# Mutations in a minibinder against an Activator of Hsp90 ATPase homologue

The target is Activator of Hsp90 ATPase homologue 1/2-like C-terminal domain-containing protein.

Target sequence: MNQNLILKKNISIQAPIAKVWNGLIDPEIIKLYLYGTQTISDWKEGSSIVFTGVWEGKEYKDHGTILKLEKEKIFRYNYWSRFSGVPDIPENYSILTFELKSEGIFTSLSLTQENFPNQTSYEHSDGGWDHALKILKDLLEK

Starting binder sequence: SVKDEVVKLIEKLDKLIGDADPTIEPQFEKARDEFEENDDLTEEELENILYALIYIARYIYFLNQ

All structures and binding effects here come from computation, not measurement.

## p.Phe62Ile

This mutation replaces an aromatic ring in binder helix 3 with a branched side chain. The starting design has no reliable placement on the target, so Phe62 has no assignable partners. The predicted effect on binding is detrimental. The variant cannot be placed either, leaving the loss unexplained.

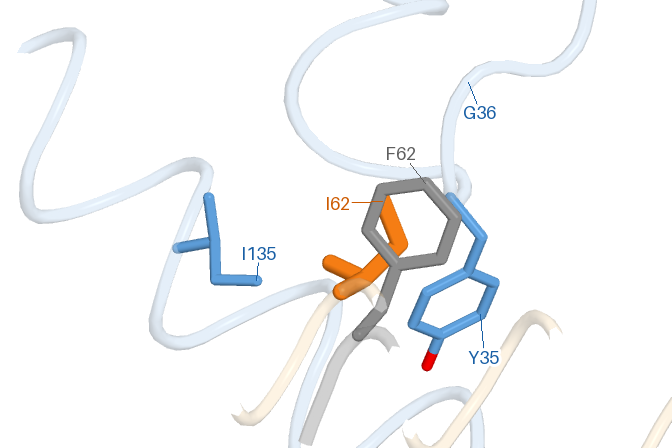
p.Phe62Ile, with the old side chain gray, the new one orange, and target Tyr35, Gly36 and Ile135 blue. Dashes in these pictures mark polar contacts in a single prediction; the text goes by what most predictions agree on, which may be fewer bonds.

## p.Ala57Ser

Binder Ala57, in helix 3 of the same unplaced design, gains a hydroxyl. The variant is predicted to bind better and becomes the best design so far. A defined complex emerges, with Ser57 hydrogen-bonded to target Trp55. That bond may help settle the binder, though it need not be essential.

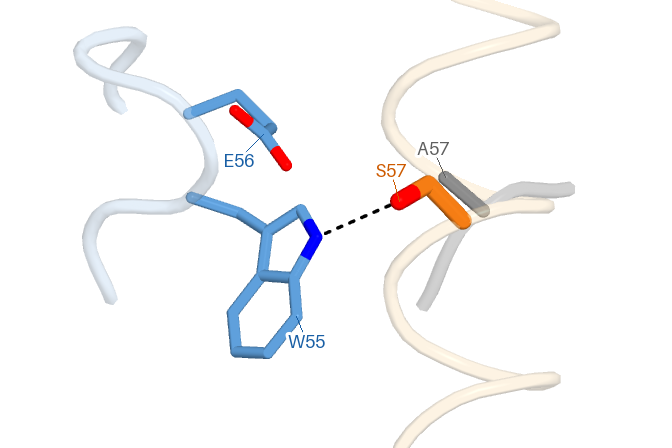
p.Ala57Ser beside target Trp55 and Glu56.

## p.Arg58Ala

Binder Arg58, in helix 3, lies against target Trp55 and Tyr60 and hydrogen-bonds to Tyr60 and the Tyr35 backbone. Prediction marks p.Arg58Ala as probably a far worse binder. No dependable complex remains, presumably because a methyl group can neither cover the rings nor donate hydrogen bonds.

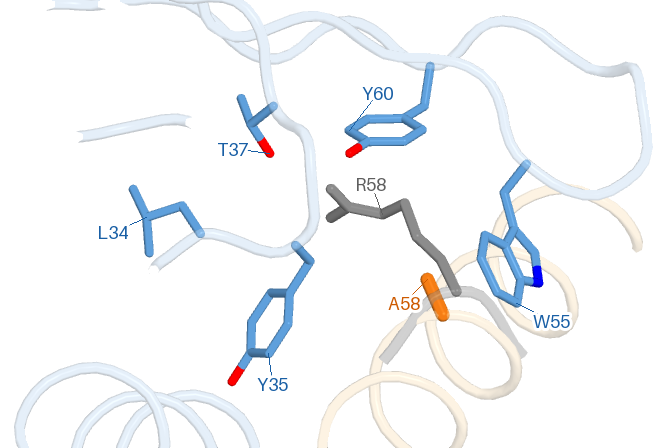
p.Arg58Ala among target Tyr35, Thr37, Trp55 and Tyr60.

## p.Ile54Leu

Binder Ile54, in helix 3, rests on target Trp55 and Lys58. Against the best design so far, the computed outcome for leucine is a wash, so isoleucine stays. Leucine keeps both partners and adds target Glu56, while binder Arg58 loses its backbone hydrogen bond. Either hydrophobic shape seems to fit.

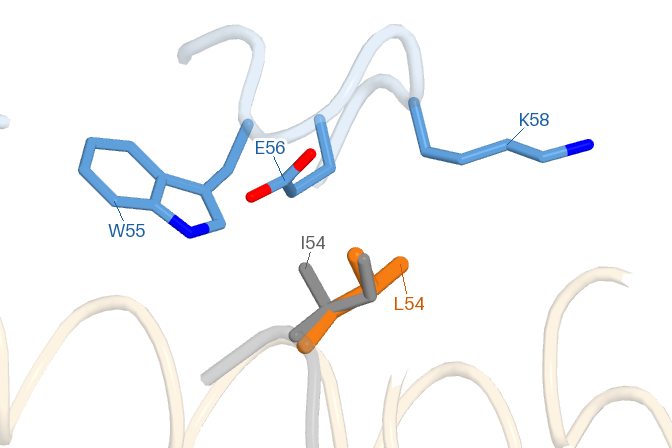
p.Ile54Leu with target Trp55, Glu56 and Lys58.

## p.Thr23Gln

Binder Thr23, a loop residue, only grazes target Gly127. With glutamine, modelled engagement is comparable, and the mutation is not kept. The longer side chain brushes target Gly127 and Asp130, probably too lightly to matter.

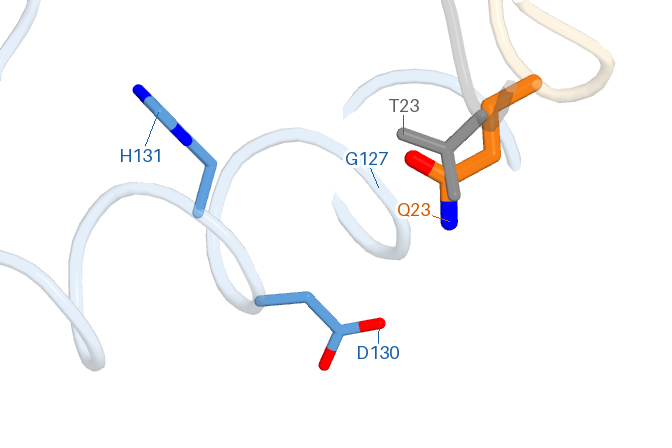
p.Thr23Gln near target Gly127, Asp130 and His131.

## p.Tyr51Asp

Binder Tyr51, in helix 3, leans on target Lys58 and Arg82. The predicted effect of aspartate is strongly detrimental. The binder loses its reliable placement. Although an acid might seem suited to two basic neighbours, their long side chains apparently need a broad surface to lie against.

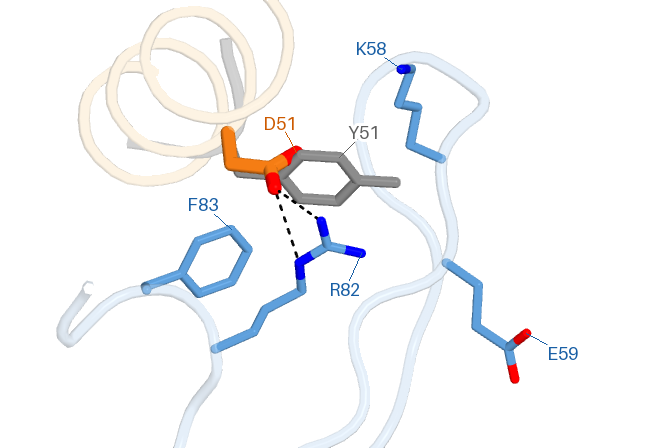
p.Tyr51Asp with target Lys58, Glu59, Arg82 and Phe83.

## p.Leu9Tyr

Binder Leu9, in helix 1, touches target Glu56. The tyrosine variant is expected to bind worse. Tyr9 hydrogen-bonds to that glutamate, and binder Gln27 and Asn48 gain contacts. However, binder Tyr51 loses its packing with target Lys58, and binder Tyr55 with target Tyr60 and Asp62. Those losses may outweigh the additions.

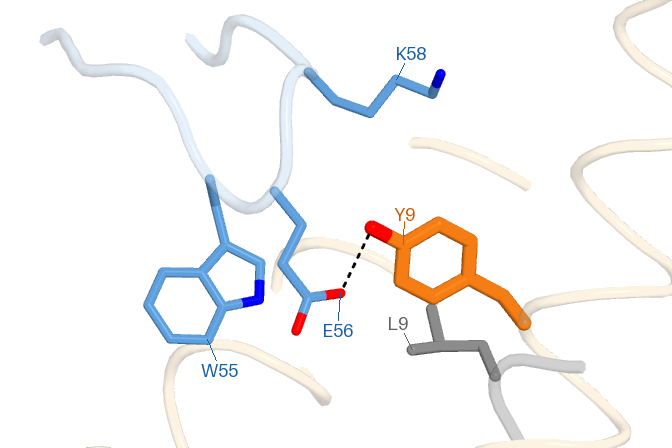
p.Leu9Tyr beside target Trp55, Glu56 and Lys58.

## p.Thr23Ser

This mutation removes a methyl group from binder Thr23, which skims target Gly127. The prediction is probably a neutral change, and threonine stays. Serine makes the same faint contact, suggesting that the methyl contributes little. Binder Arg58 loses its bond to the target Tyr35 backbone without evident cost.

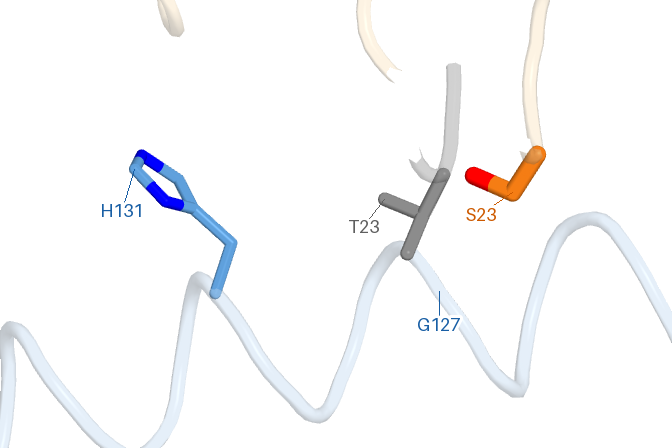
p.Thr23Ser near target Gly127 and His131.

## p.Asp21Tyr

Binder Asp21 sits in a loop, with no lasting target contact. Compared with the best design so far, the computed outcome for tyrosine is a loss. Tyr21 finds no steady partner either, so the contacts offer no explanation.

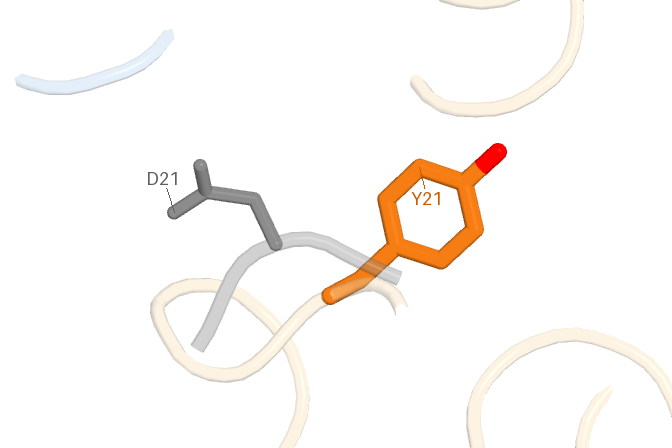
p.Asp21Tyr, with the old binder overlaid on the new pose and no target residue near enough to draw.

## p.Tyr51Trp

Binder Tyr51, against target Lys58 and Arg82, takes a larger ring system. Predicted engagement improves, and this becomes the best design so far. Trp51 keeps both partners and also reaches target Glu59 and Tyr60. Wider aromatic coverage is the likely benefit, consistent with the aspartate result.

Nearby, binder Asn48 and Tyr55 gain contacts with target Arg82, and binder Ser57 bonds to target Glu56. Binder Glu47 loses its salt bridge to target Arg82, and binder Arg58 its backbone hydrogen bond.

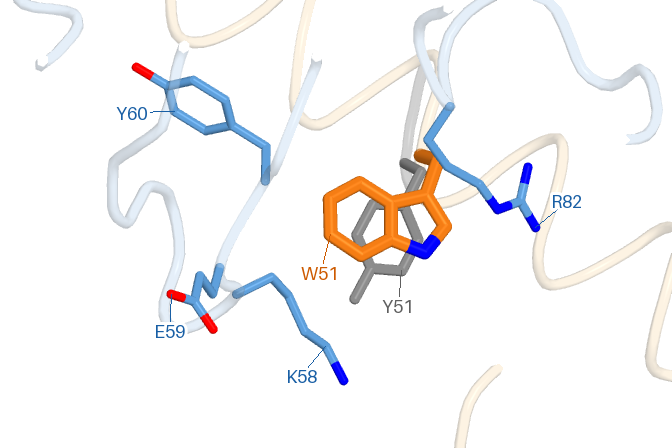
p.Tyr51Trp with target Lys58, Glu59, Tyr60 and Arg82.

## p.Tyr55Trp

Binder Tyr55, in helix 3, nestles among target Tyr60, Asp62, Arg82 and Phe83, hydrogen-bonding to Asp62 and Ser81. The modelled effect of tryptophan is detrimental. The new ring meets target Phe83, His124 and Gly128 instead, while binder Gln27 and Lys30 lose their bonds to target His124 and Thr120. The site seems to need tyrosine's size and hydroxyl.

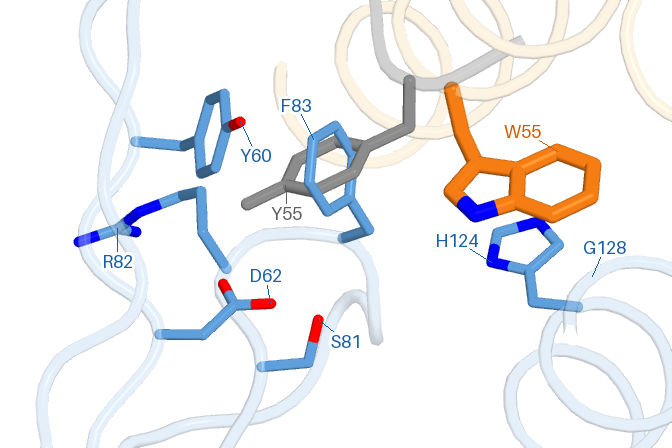
p.Tyr55Trp among target Tyr60, Asp62, Ser81, Phe83 and His124.

## p.Tyr59Asp

Binder Tyr59, in helix 3, contacts target Tyr35, Gly127 and Gly128 and hydrogen-bonds to the Gly127 backbone. The aspartate variant is predicted to bind better and is carried forward. Asp59 retains only target Tyr35, and binder Ser57 loses its bond to target Glu56, but binder Asp21 and Thr23 now hydrogen-bond to target His131. Removing the bulky ring may let that binder loop approach.

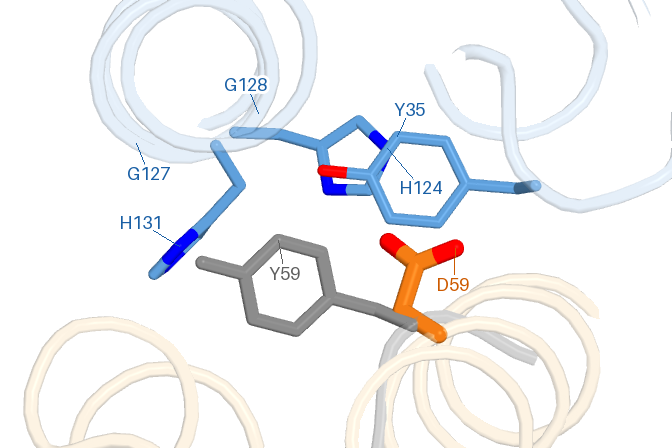
p.Tyr59Asp with target Tyr35, Gly127, Gly128 and His131.

## p.Phe62Ile in the Asp59 background

Binder Phe62 now lies across target Tyr33, Tyr35, Gly36 and Ile135. Prediction marks the isoleucine variant as probably a far worse binder. Ile62 reaches only target Tyr35, and the binder loop releases target His131. New contacts from binder Thr23 and Asp59 do not compensate. A flat ring probably spans this patch as a shorter, branched chain cannot.

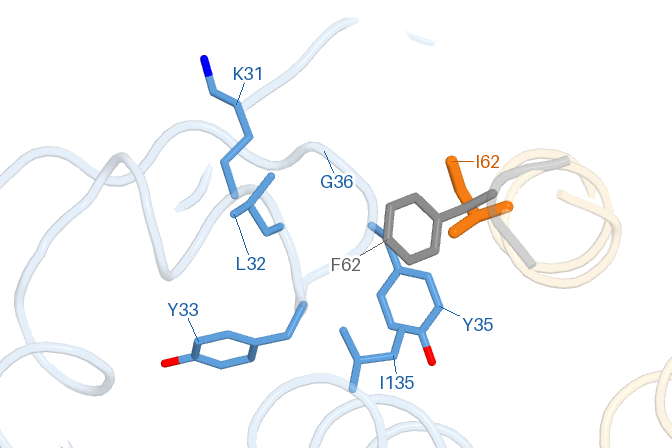
p.Phe62Ile with target Tyr33, Tyr35, Gly36 and Ile135.

## p.Tyr55Thr

Threonine keeps a hydroxyl but removes the ring of binder Tyr55, which contacts target Tyr60, Asp62, Ser81, Arg82 and Phe83. Against the best design so far, the computed outcome is a large loss. No trustworthy placement survives. Threonine is presumably too short to fill the site or deliver its hydroxyl.

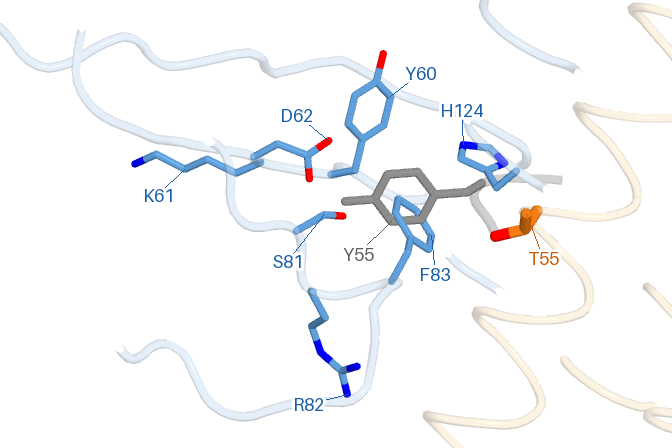
p.Tyr55Thr among target Tyr60, Asp62, Ser81, Arg82 and Phe83.

## p.Tyr55Trp in the Asp59 background

Tryptophan again replaces binder Tyr55, the hydrogen-bond partner of target Asp62 and Ser81. Modelled engagement is greatly reduced. The indole touches target Phe83 and bonds to His124, and binder Ser57 and Phe62 gain contacts, but tyrosine's bonds and the loop's hold on target His131 disappear. Aromatic bulk alone appears insufficient here.

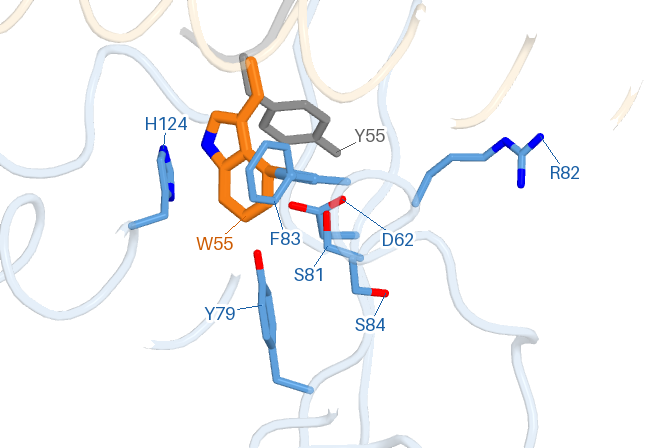
p.Tyr55Trp with target Asp62, Ser81, Phe83 and His124.

## p.Tyr61Asn

Binder Tyr61, in helix 3, rests against target Trp55. The predicted effect of asparagine is neutral, and tyrosine stays. Asn61 touches the same residue, suggesting that this contact does not require a ring.

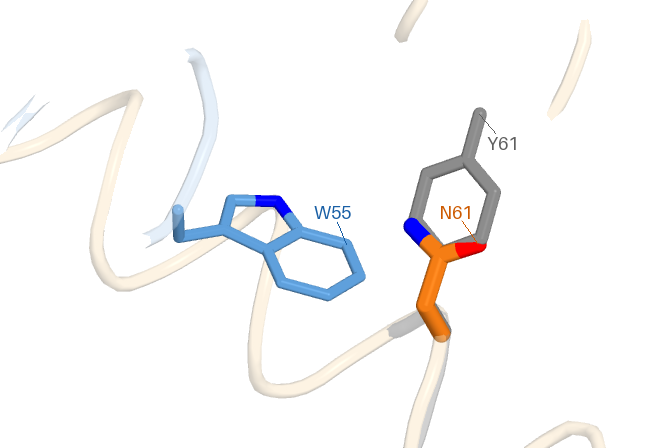
p.Tyr61Asn beside target Trp55.

## p.Asp21Tyr in the Asp59 background

Binder Asp21 now lies against target His131 and hydrogen-bonds to it. The tyrosine variant is expected to bind worse. Tyr21 has no persistent partner, although binder Thr23 gains contact with target Gly127. Losing the histidine may contribute, but this mutation was also unfavorable before that contact existed, so aspartate may additionally support the loop's shape.

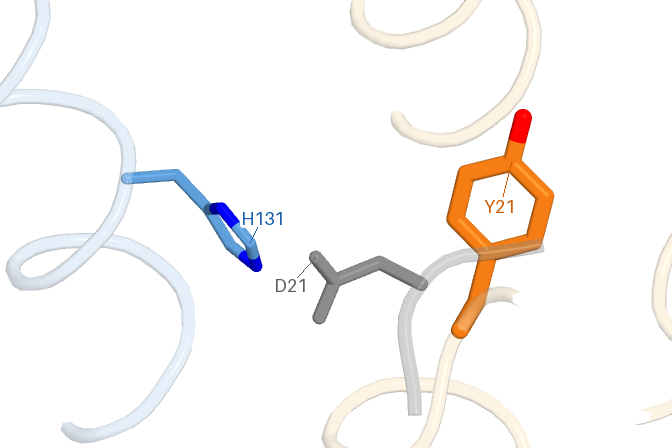
p.Asp21Tyr near target His131.

## p.Ser57Ala

This reversion removes the hydroxyl of binder Ser57, which bonds to target Trp55. The prediction is probably a neutral change, and serine stays. Binder Ala57 and Leu9 both settle against that tryptophan, while contacts with target Glu56, Thr37 and Ile135 are lost elsewhere. The hydroxyl that helped the starting design seems dispensable now, perhaps because the other retained mutations secure the complex.

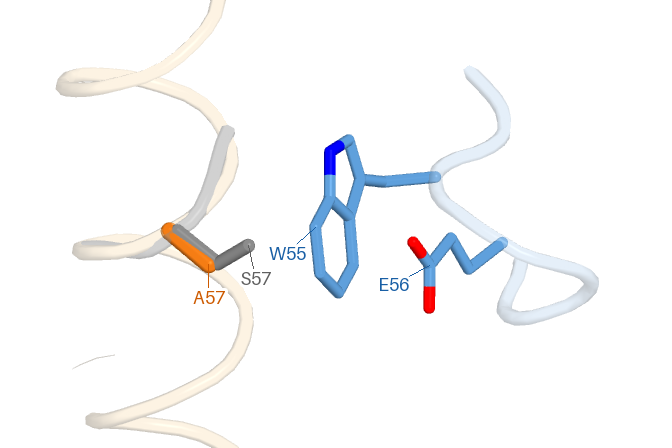
p.Ser57Ala beside target Trp55 and Glu56.

## p.Ser57Asp

Here binder Ser57, bonded to target Trp55, gives way to a charged side chain. Relative to the best design so far, the computed outcome is a loss. Asp57 bonds to and presses against the tryptophan, but sits close to target Glu56. Repulsion between the acids, which serine and alanine both avoid, is the likely cost. Contacts with target Tyr33, Thr37 and Glu56 also lapse elsewhere.

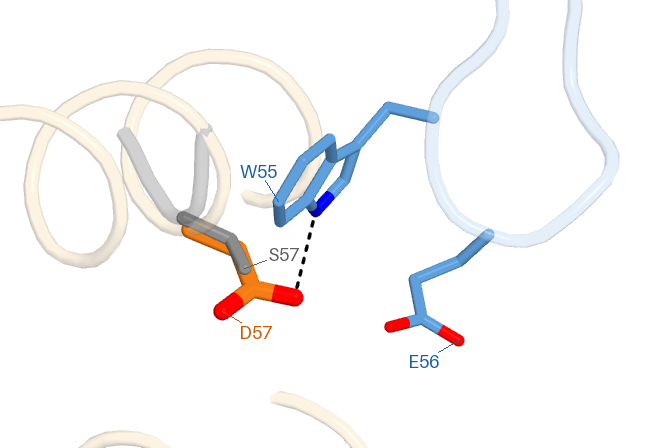
p.Ser57Asp with target Trp55 and Glu56.

## The design with p.Tyr51Trp, p.Ala57Ser and p.Tyr59Asp

The best design overall carries these three mutations. It is predicted to bind far better than the start, with a confidently modelled interface.

Final binder sequence: SVKDEVVKLIEKLDKLIGDADPTIEPQFEKARDEFEENDDLTEEELENILWALIYISRDIYFLNQ

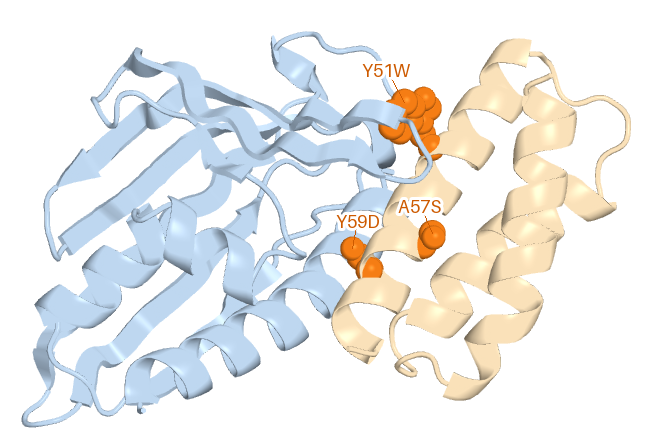
The final complex, with the target pale blue, the binder pale orange, and side chains that differ from the start as orange spheres.

## What this target wants from a binder

The predictions favor an interface carried by binder helix 3. Position 51 wants a broad aromatic, preferably tryptophan, against target Lys58, Glu59, Tyr60 and Arg82. Position 55 wants tyrosine, combining ring packing with hydrogen bonds to target Asp62 and Ser81. Position 58 wants arginine against target Tyr35, Trp55 and Tyr60, and position 62 wants phenylalanine across target Tyr33, Tyr35, Gly36 and Ile135.

Around these anchors, the predictions favor aspartate at binder positions 59 and 21, with the loop meeting target His131, and a small, uncharged residue at 57. Binder positions 23, 54 and 61 tolerate the substitutions tried.

They argue against shrinking the anchors, placing tryptophan at binder position 55 or tyrosine at 9 or 21, and putting an acid at 57 beside target Glu56.